# Fitting a nanobody to the helical face of a tetratricopeptide repeat protein

The site posed a problem of mixed chemistry. Its helices presented leucines, valines and alanines, which favor burial, beside glutamates and arginines, which are costly to bury without polar partners. The target was a tetratricopeptide repeat protein from an unclassified Rathayibacter, possibly a single domain of it, and the binder was a 117-residue nanobody.

Target sequence: MAEFSAPVENVDAASAAVLIRRGVALRELGVIEGALEAFDRVVRPTVTSARPVELRAEALLERASTLLSDGRTAPARRDLERVLSRNPDSAAAHELLAVTGR

Starting nanobody: QVQLQESGGGLVQAGGSLRLSCAASGSTFRFHGMGWYRQAPGKQRELVAVILFVIIIYADSVKGRFTISRDNAKNTVYLQMDSLRPEDTAVYYCNAINFGFGAESYWGQGTQVTVSS

Backbone model:
Amino acid sequence: MAEFSAPVENVDAASAAVLIRRGVALRELGVIEGALEAFDRVVRPTVTSARPVELRAEALLERASTLLSDGRTAPARRDLERVLSRNPDSAAAHELLAVTGR
Amino acid sequence: QVQLQESGGGLVQAGGSLRLSCAASGSTFRFHGMGWYRQAPGKQRELVAVILFVIIIYADSVKGRFTISRDNAKNTVYLQMDSLRPEDTAVYYCNAINFGFGAESYWGQGTQVTVSS
Repeated sequence: MAEFSAPVENVDAASAAVLIRRGVALRELGVIEGALEAFDRVVRPTVTSARPVELRAEALLERASTLLSDGRTAPARRDLERVLSRNPDSAAAHELLAVTGR
Repeated sequence: QVQLQESGGGLVQAGGSLRLSCAASGSTFRFHGMGWYRQAPGKQRELVAVILFVIIIYADSVKGRFTISRDNAKNTVYLQMDSLRPEDTAVYYCNAINFGFGAESYWGQGTQVTVSS
């Protein structure tokens, strides 16, 4: 299957913070796919990045919790494992994983 | 500087109810997690309930009896405690977590809850 090529995006710290706030607001309005897209834009790879590691981790945690609230356990677990691969002591990631049953 | 202030503790008969409150001051930014832990004499501190992002997590021992809620406008988290039992007797601590630049965790001073037979 051919994959569609997404535009390369340079997400710096200011843009990442705005996207996270946008995702949270969309989730509060019940626009789940819009929230997931906003978080994805922070999480996905970029060519160059001034994005702080903590903002990428926050977006992963927000996306995981949104996926869990939408019943999508497997992709949420994958996001949480990515958080733990960089920060094994993340209390948030451990607690959210417990909700998934593993 | 973030400060957490618990209130609502006290003495109550078994089967009774209490409502704990925890207000955050010194910051208007959204906390990613807010919740309650408790510690009884001679025991380790244990999770009671937490709102973490949009997920609510309860300890098994309190499910169906306790309800956590949050008022984002007031930066306040509540714990409604119903059908209280003597084994719920403990110091209850508020906790708040922010995962901005560097993870930061904040704790209140604690409020005593005593449930008599």

Nothing was measured experimentally; all structures and binding effects were computational predictions. Residues are numbered sequentially along each chain, without an antibody numbering scheme.

At the start, the binder's CDR2 loop laid hydrophobic side chains across target Leu61, Leu68, Leu96 and Val99. CDR1 reached target Glu58 and Glu62, and CDR3 contributed phenylalanines. Each variant was made from the incumbent, the best design so far, and compared with it.

## 1. Ile57Asn + Phe99Lys

Ile57Asn + Phe99Lys gave a better predicted binder and became the incumbent. In CDR2, Asn57 kept isoleucine's contact with target Val99 but left target Glu95. In CDR3, Phe99 had rested against target Leu61 and Ala92, whereas Lys99 only grazed target Glu58. Polar side chains may have suited these acidic surroundings, although neither substitution was isolated.

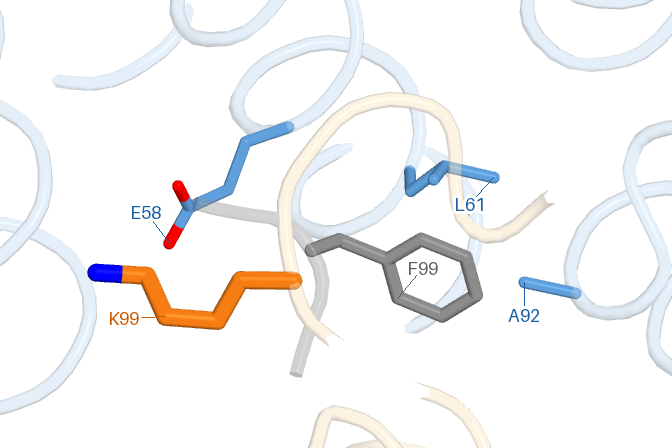
Phe99Lys near target Glu58, Leu61 and Ala92, with the old side chain gray, the new one orange and target residues blue. Here and below, any dashes link polar atoms that lie close in one sampled model; the discussion ignores those that don't recur across predictions.

## 2. Gly33Arg + Phe53Tyr

Predicted affinity rose with Gly33Arg + Phe53Tyr, and both were carried forward. Where glycine had made no steady contact, Arg33 in CDR1 formed a salt bridge with target Glu95. Tyr53 in CDR2 retained phenylalanine's contacts with target Leu61, Glu62, Ser65 and Leu96. The new charge pair was a plausible contributor, but the whole pose also shifted.

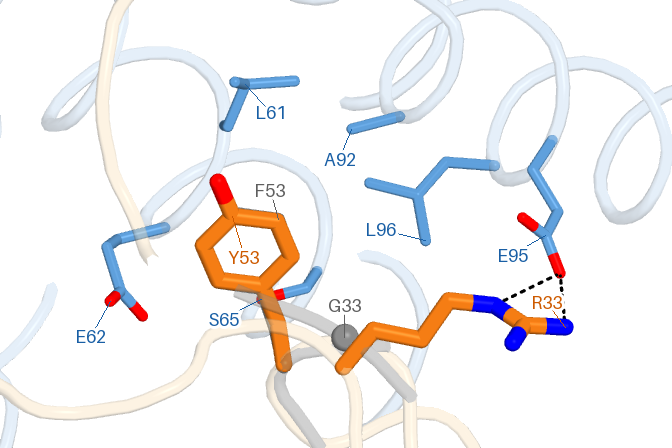
Phe53Tyr and Gly33Arg with target Leu61, Glu62, Ser65, Glu95 and Leu96.

## 3. Tyr53Phe + Lys99Arg

Tyr53Phe + Lys99Arg was predicted to weaken binding and was dropped. The ring at 53 kept the same neighbors. Arg99 abandoned the salt bridge that Lys99 by now made with target Glu58, instead meeting target Ala91 and Ala92 and pairing with Glu95. Since binder Arg33 already engaged that glutamate, the move may have been redundant, though the lost hydroxyl could also have mattered.

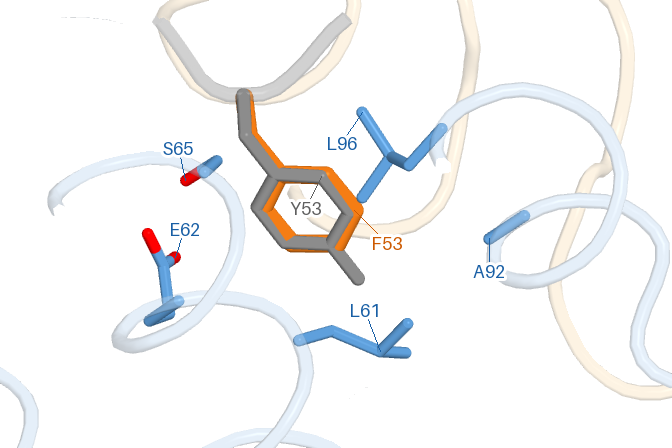
Tyr53Phe beside target Leu61, Glu62, Ser65 and Leu96.

## 4. Phe29Ser + Ile55Val

Phe29Ser + Ile55Val was predicted to be helpful, making this variant the incumbent. Position 29 in CDR1 had no steady target contact either way. In CDR2, the shorter Val55 kept target Ser65, Leu68 and Leu96 and exchanged Ser69 for Val99. That more hydrophobic setting may have suited it, although an indirect effect of Ser29 remained possible.

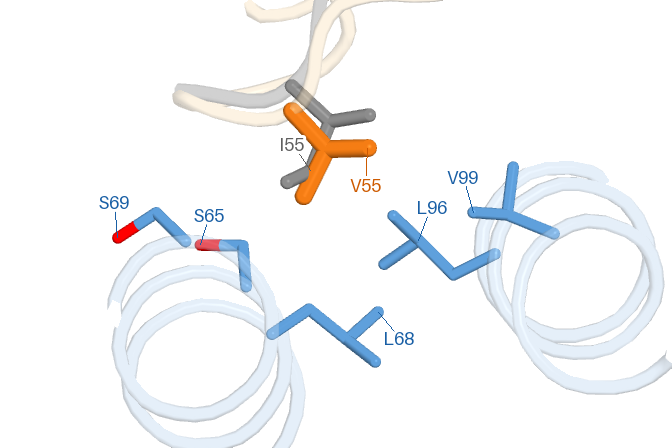
Ile55Val among target Ser65, Leu68, Ser69, Leu96 and Val99.

## 5. His32Tyr + Gly102Asn

With His32Tyr + Gly102Asn, predicted affinity was essentially unchanged, and the incumbent stayed. Tyr32 in CDR1 settled against target Ala92, which histidine had only brushed. Position 102 in CDR3 had no steady partner before or after. The closer ring contact brought no evident net benefit.

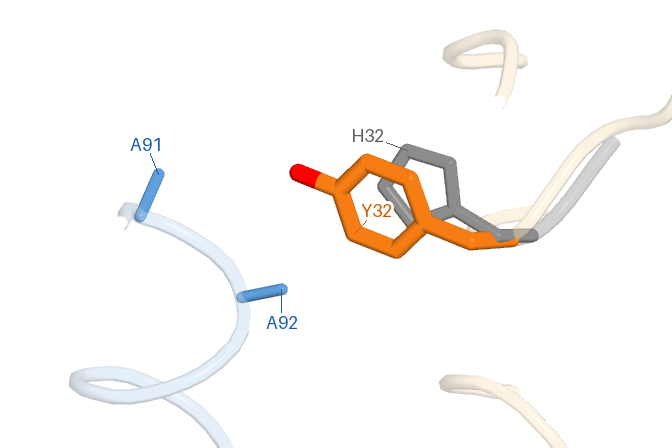
His32Tyr next to target Ala91 and Ala92.

## 6. Arg33Lys + Leu52Thr

Arg33Lys + Leu52Thr made a far poorer predicted binder and was discarded. No reliable binding arrangement emerged, so new contacts could not be read. Arg33 had paired with target Glu95, while Leu52 in CDR2 had covered target Ala92, Glu95 and Leu96. Lysine's shorter reach or threonine's smaller nonpolar surface could have undermined this shared patch.

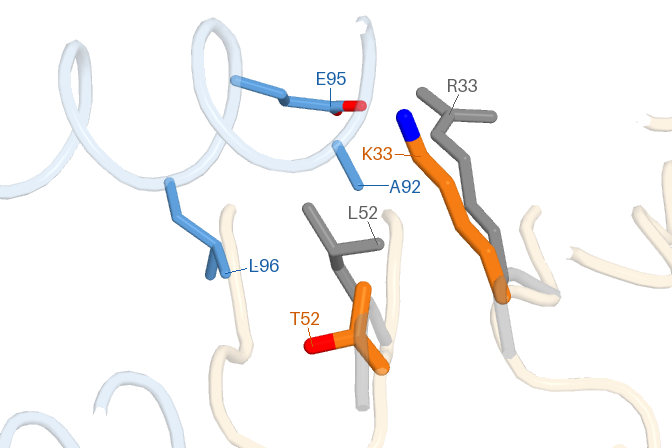
Leu52Thr and Arg33Lys, laid onto the earlier design's pose, near target Ala92, Glu95 and Leu96.

## 7. Arg30Met + Val55Pro

Predicted affinity fell sharply with Arg30Met + Val55Pro, and neither was kept. The model could not place this variant with confidence. Methionine removed a CDR1 charge that had paired with target Glu62 while lying near the like-charged target Arg27. Proline replaced the valine on target Leu68, Leu96 and Val99, and its restricted backbone may have distorted CDR2.

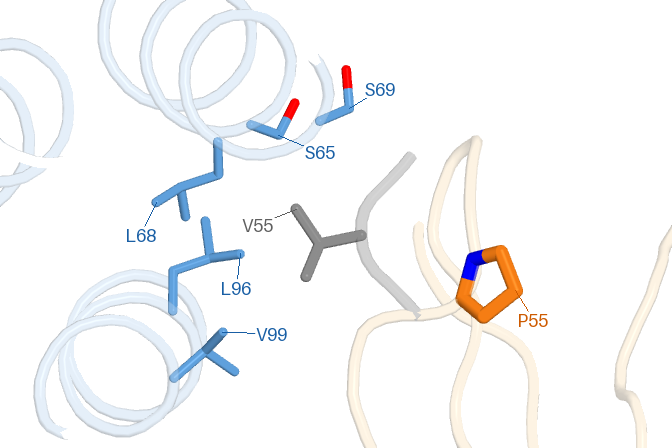
Val55Pro, laid onto the earlier design's pose, with target Ser65, Leu68, Leu96 and Val99.

## 8. Arg30Tyr + Val50Ile

Arg30Tyr + Val50Ile was predicted to be very harmful, so the incumbent stood. Tyr30 replaced the repulsion from target Arg27 with a hydrogen bond but gave up the salt bridge to target Glu62. Position 50 in CDR2 only skimmed target Glu95 with either side chain. These modest contact changes did not readily explain so large a loss.

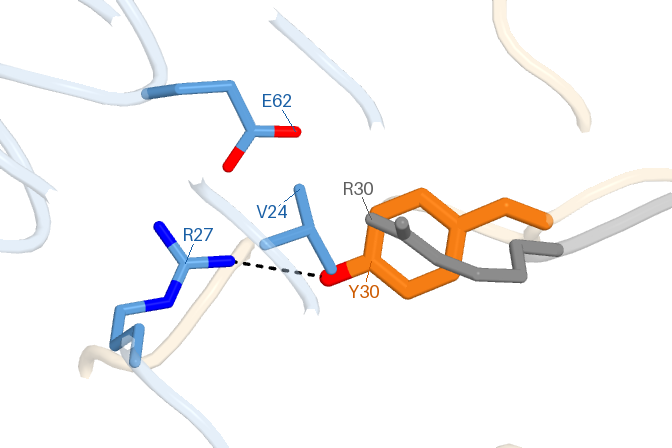
Arg30Tyr near target Val24, Arg27 and Glu62.

## 9. His32Tyr + Ile97Ala

His32Tyr + Ile97Ala was predicted to strengthen binding, and both substitutions were adopted. This time Tyr32 went beyond target Ala92 to lie against target Glu95 and hydrogen-bond to it. Position 97 in CDR3 had no steady target contact before or after. The contrast with variant 5 suggested that tyrosine's value depended on context, perhaps because the smaller Ala97 let the ring settle differently.

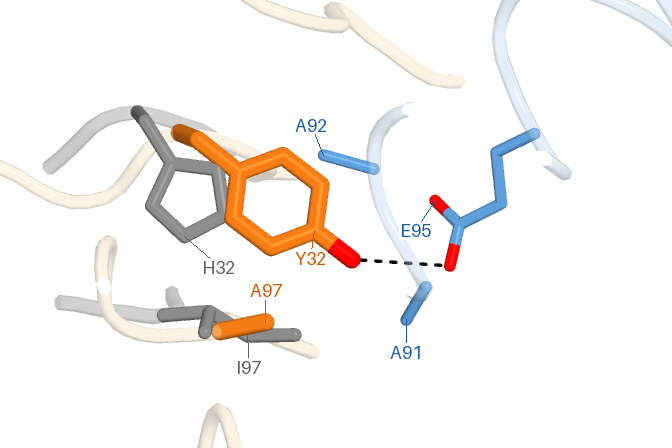
His32Tyr and Ile97Ala with target Ala91, Ala92 and Glu95.

## 10. Arg30Tyr + Tyr32Arg + Val54Asn

Arg30Tyr + Tyr32Arg + Val54Asn greatly lowered predicted affinity and was set aside. Tyr30 gained hydrogen bonds to target Arg27 and Glu62. In CDR2, Asn54 kept valine's contacts with target Arg27 and Ser65 and hydrogen-bonded to Ser65 and Ser69. However, Arg32 left target Ala92 and Glu95 for Glu58, which binder Lys99 lost. The new polar bonds apparently did not repay the contacts they displaced.

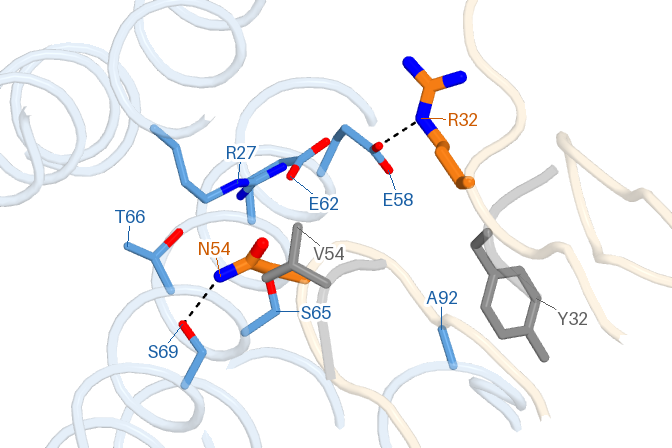
Val54Asn and Tyr32Arg with target Arg27, Glu58, Ser65, Ser69 and Ala92.

## 11. Leu52Tyr + Val55Tyr + Asn57Tyr

Leu52Tyr + Val55Tyr + Asn57Tyr was a much poorer predicted binder and went no further. Its placement on the target was uncertain. The original CDR2 side chains had fitted against target Leu68, Glu95, Leu96 and Val99, and the bulky rings may have crowded that surface.

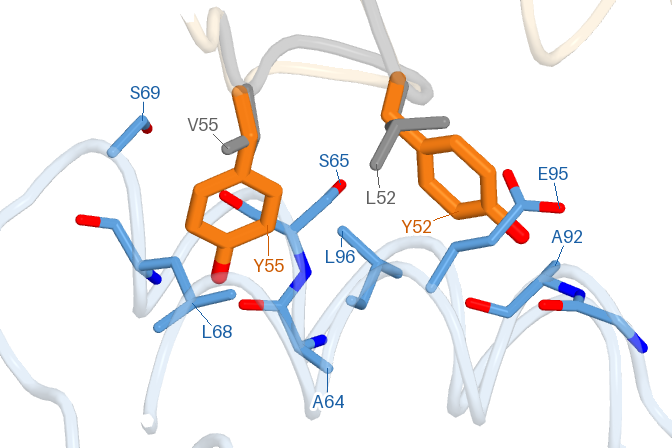
Val55Tyr and Leu52Tyr, laid onto the earlier design's pose, near target Leu68, Ala92, Glu95 and Leu96.

## 12. Tyr32Gln + Tyr53Trp

Tyr32Gln + Tyr53Trp was predicted to weaken binding severely and was not retained. Gln32 lost tyrosine's hold on target Ala92 and Glu95 and merely grazed Glu58. Trp53 kept most of the ring's contacts and reached target Ala92, but traded the hydrogen bond Tyr53 now made with target Glu58 for one with Glu62. Binder Lys99 lost its salt bridge to that same Glu62, suggesting a disturbed polar network.

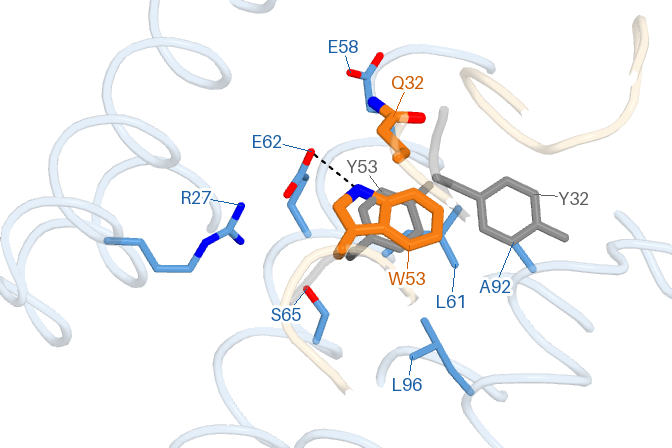
Tyr53Trp and Tyr32Gln with target Glu58, Leu61, Glu62, Ala92 and Leu96.

## 13. Leu52Asp + Lys99Arg

Predicted affinity dropped steeply with Leu52Asp + Lys99Arg, leaving the incumbent in place. No dependable pose was found. Aspartate put a negative charge where leucine had met target Glu95 and Leu96, a likely mismatch with both. Arginine also replaced a lysine that had bridged target Glu58 and Glu62, so the cause could not be assigned.

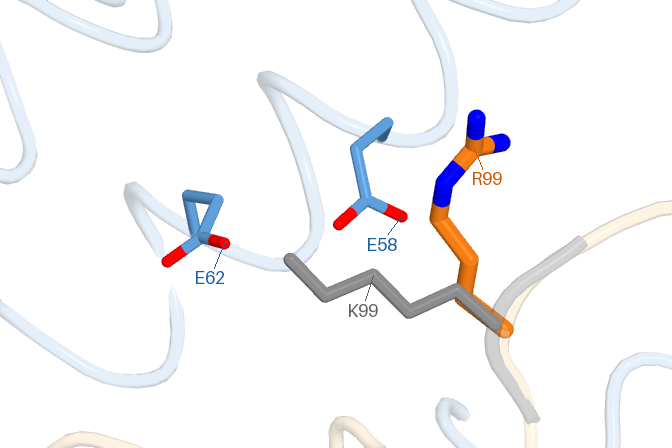
Lys99Arg, laid onto the earlier design's pose, beside target Glu58 and Glu62.

## 14. Tyr32His + Asn57Glu

Tyr32His + Asn57Glu was predicted to be harmful and was rejected. Glu57 stayed on target Val99 and added a salt bridge to target Arg102. His32, however, gave up target Ala92 and Glu95 for faint contact with Glu58 and Glu62, and binder Lys99 lost its salt bridges to them. Those losses probably outweighed the new charge pair.

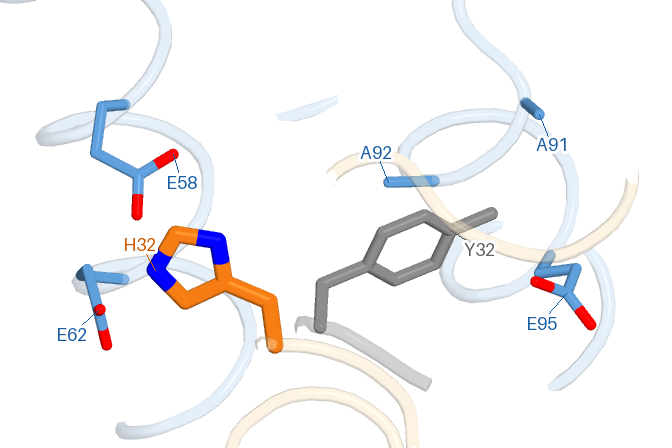
Tyr32His with target Glu58, Glu62, Ala92 and Glu95.

## 15. Thr28Ile + Asn98Thr + Gly102Asn

Thr28Ile + Asn98Thr + Gly102Asn yielded a better predicted binder, which became the incumbent. Neither position 28 in CDR1 nor positions 98 and 102 in CDR3 held a steady target contact before or after, and binder Lys99 lost its salt bridge to target Glu58. The contacts did not explain the gain; an effect on loop shape was one possibility.

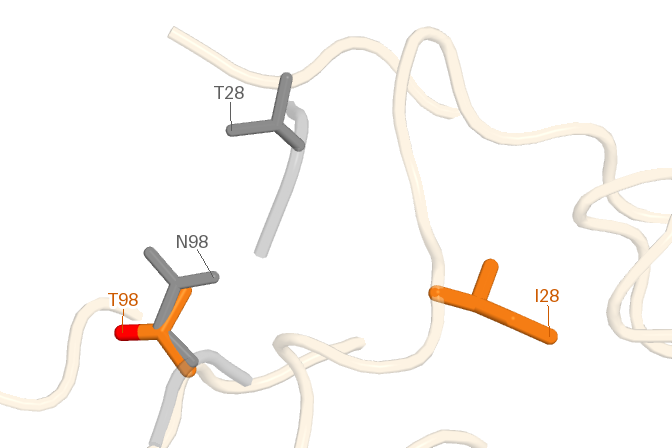
Thr28Ile and Asn98Thr, with the old binder laid onto the new pose and no target residue close enough to draw.

## 16. Leu52Pro + Tyr53Trp

Leu52Pro + Tyr53Trp was predicted to be highly harmful and was not adopted. The complex could not be modelled confidently. Leu52 had covered target Glu95 and Leu96, and Tyr53 had spanned target Glu58, Leu61, Glu62, Ser65 and Leu96. A backbone constraint beside a larger ring may have disrupted this part of CDR2.

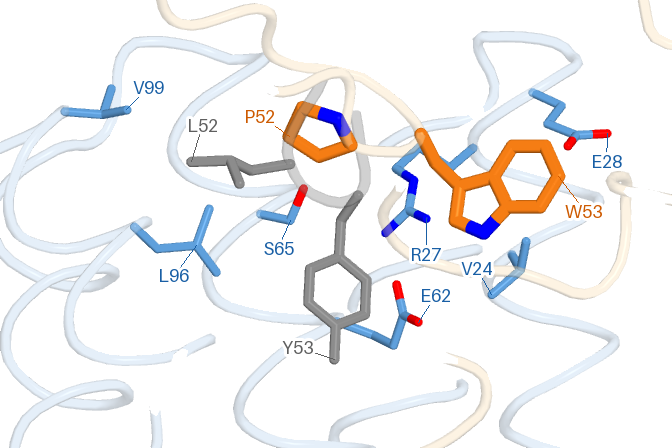
Tyr53Trp and Leu52Pro with target Arg27, Glu62, Ser65, Leu96 and Val99.

## The resulting design

Variant 15 was the best overall, a far better predicted binder than the start, with a confidently modelled interface. It carried Thr28Ile + Phe29Ser + His32Tyr + Gly33Arg + Phe53Tyr + Ile55Val + Ile57Asn + Ile97Ala + Asn98Thr + Phe99Lys + Gly102Asn.

Final nanobody: QVQLQESGGGLVQAGGSLRLSCAASGSISRFYRMGWYRQAPGKQRELVAVILYVVINYADSVKGRFTISRDNAKNTVYLQMDSLRPEDTAVYYCNAATKGFNAESYWGQGTQVTVSS

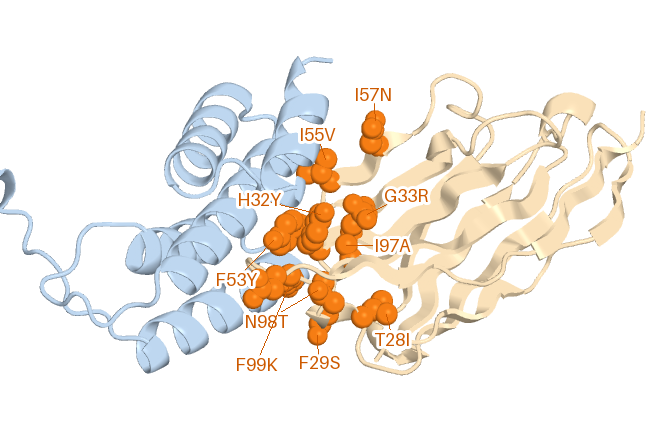
The whole final complex, with the target pale blue, the binder pale orange and side chains that differ from the start as orange spheres.

## What this target wants from a binder

The predictions favored a compact hydrophobic CDR2 flanked by partners for the target's glutamates. Binder Leu52 and Val55 supplied moderately sized aliphatic side chains around target Leu96. Tyr53 combined a ring over target Leu61 with a hydrogen bond to Glu58. Val54 met target Arg27 and Ser65, and the small, polar Asn57 sufficed beside target Val99.

Around that core, the predictions favored binder Tyr32 and Arg33 for target Glu95, with Ala97 accompanying the tyrosine, and Lys99 near target Glu58 and Glu62. Binder Phe101 covered target Val53, Glu54 and Ala57 but was never varied.

The predictions disfavored every variant that replaced Leu52, Tyr32 or Tyr53, put proline or tyrosine at 55, or put arginine at 99. Variants replacing Arg30 also fared badly, although it held no steady contact in the final model. Because substitutions always came in combination, these preferences were inferences. Extra hydrogen bonds or salt bridges did not raise predicted affinity when they came at the expense of this arrangement.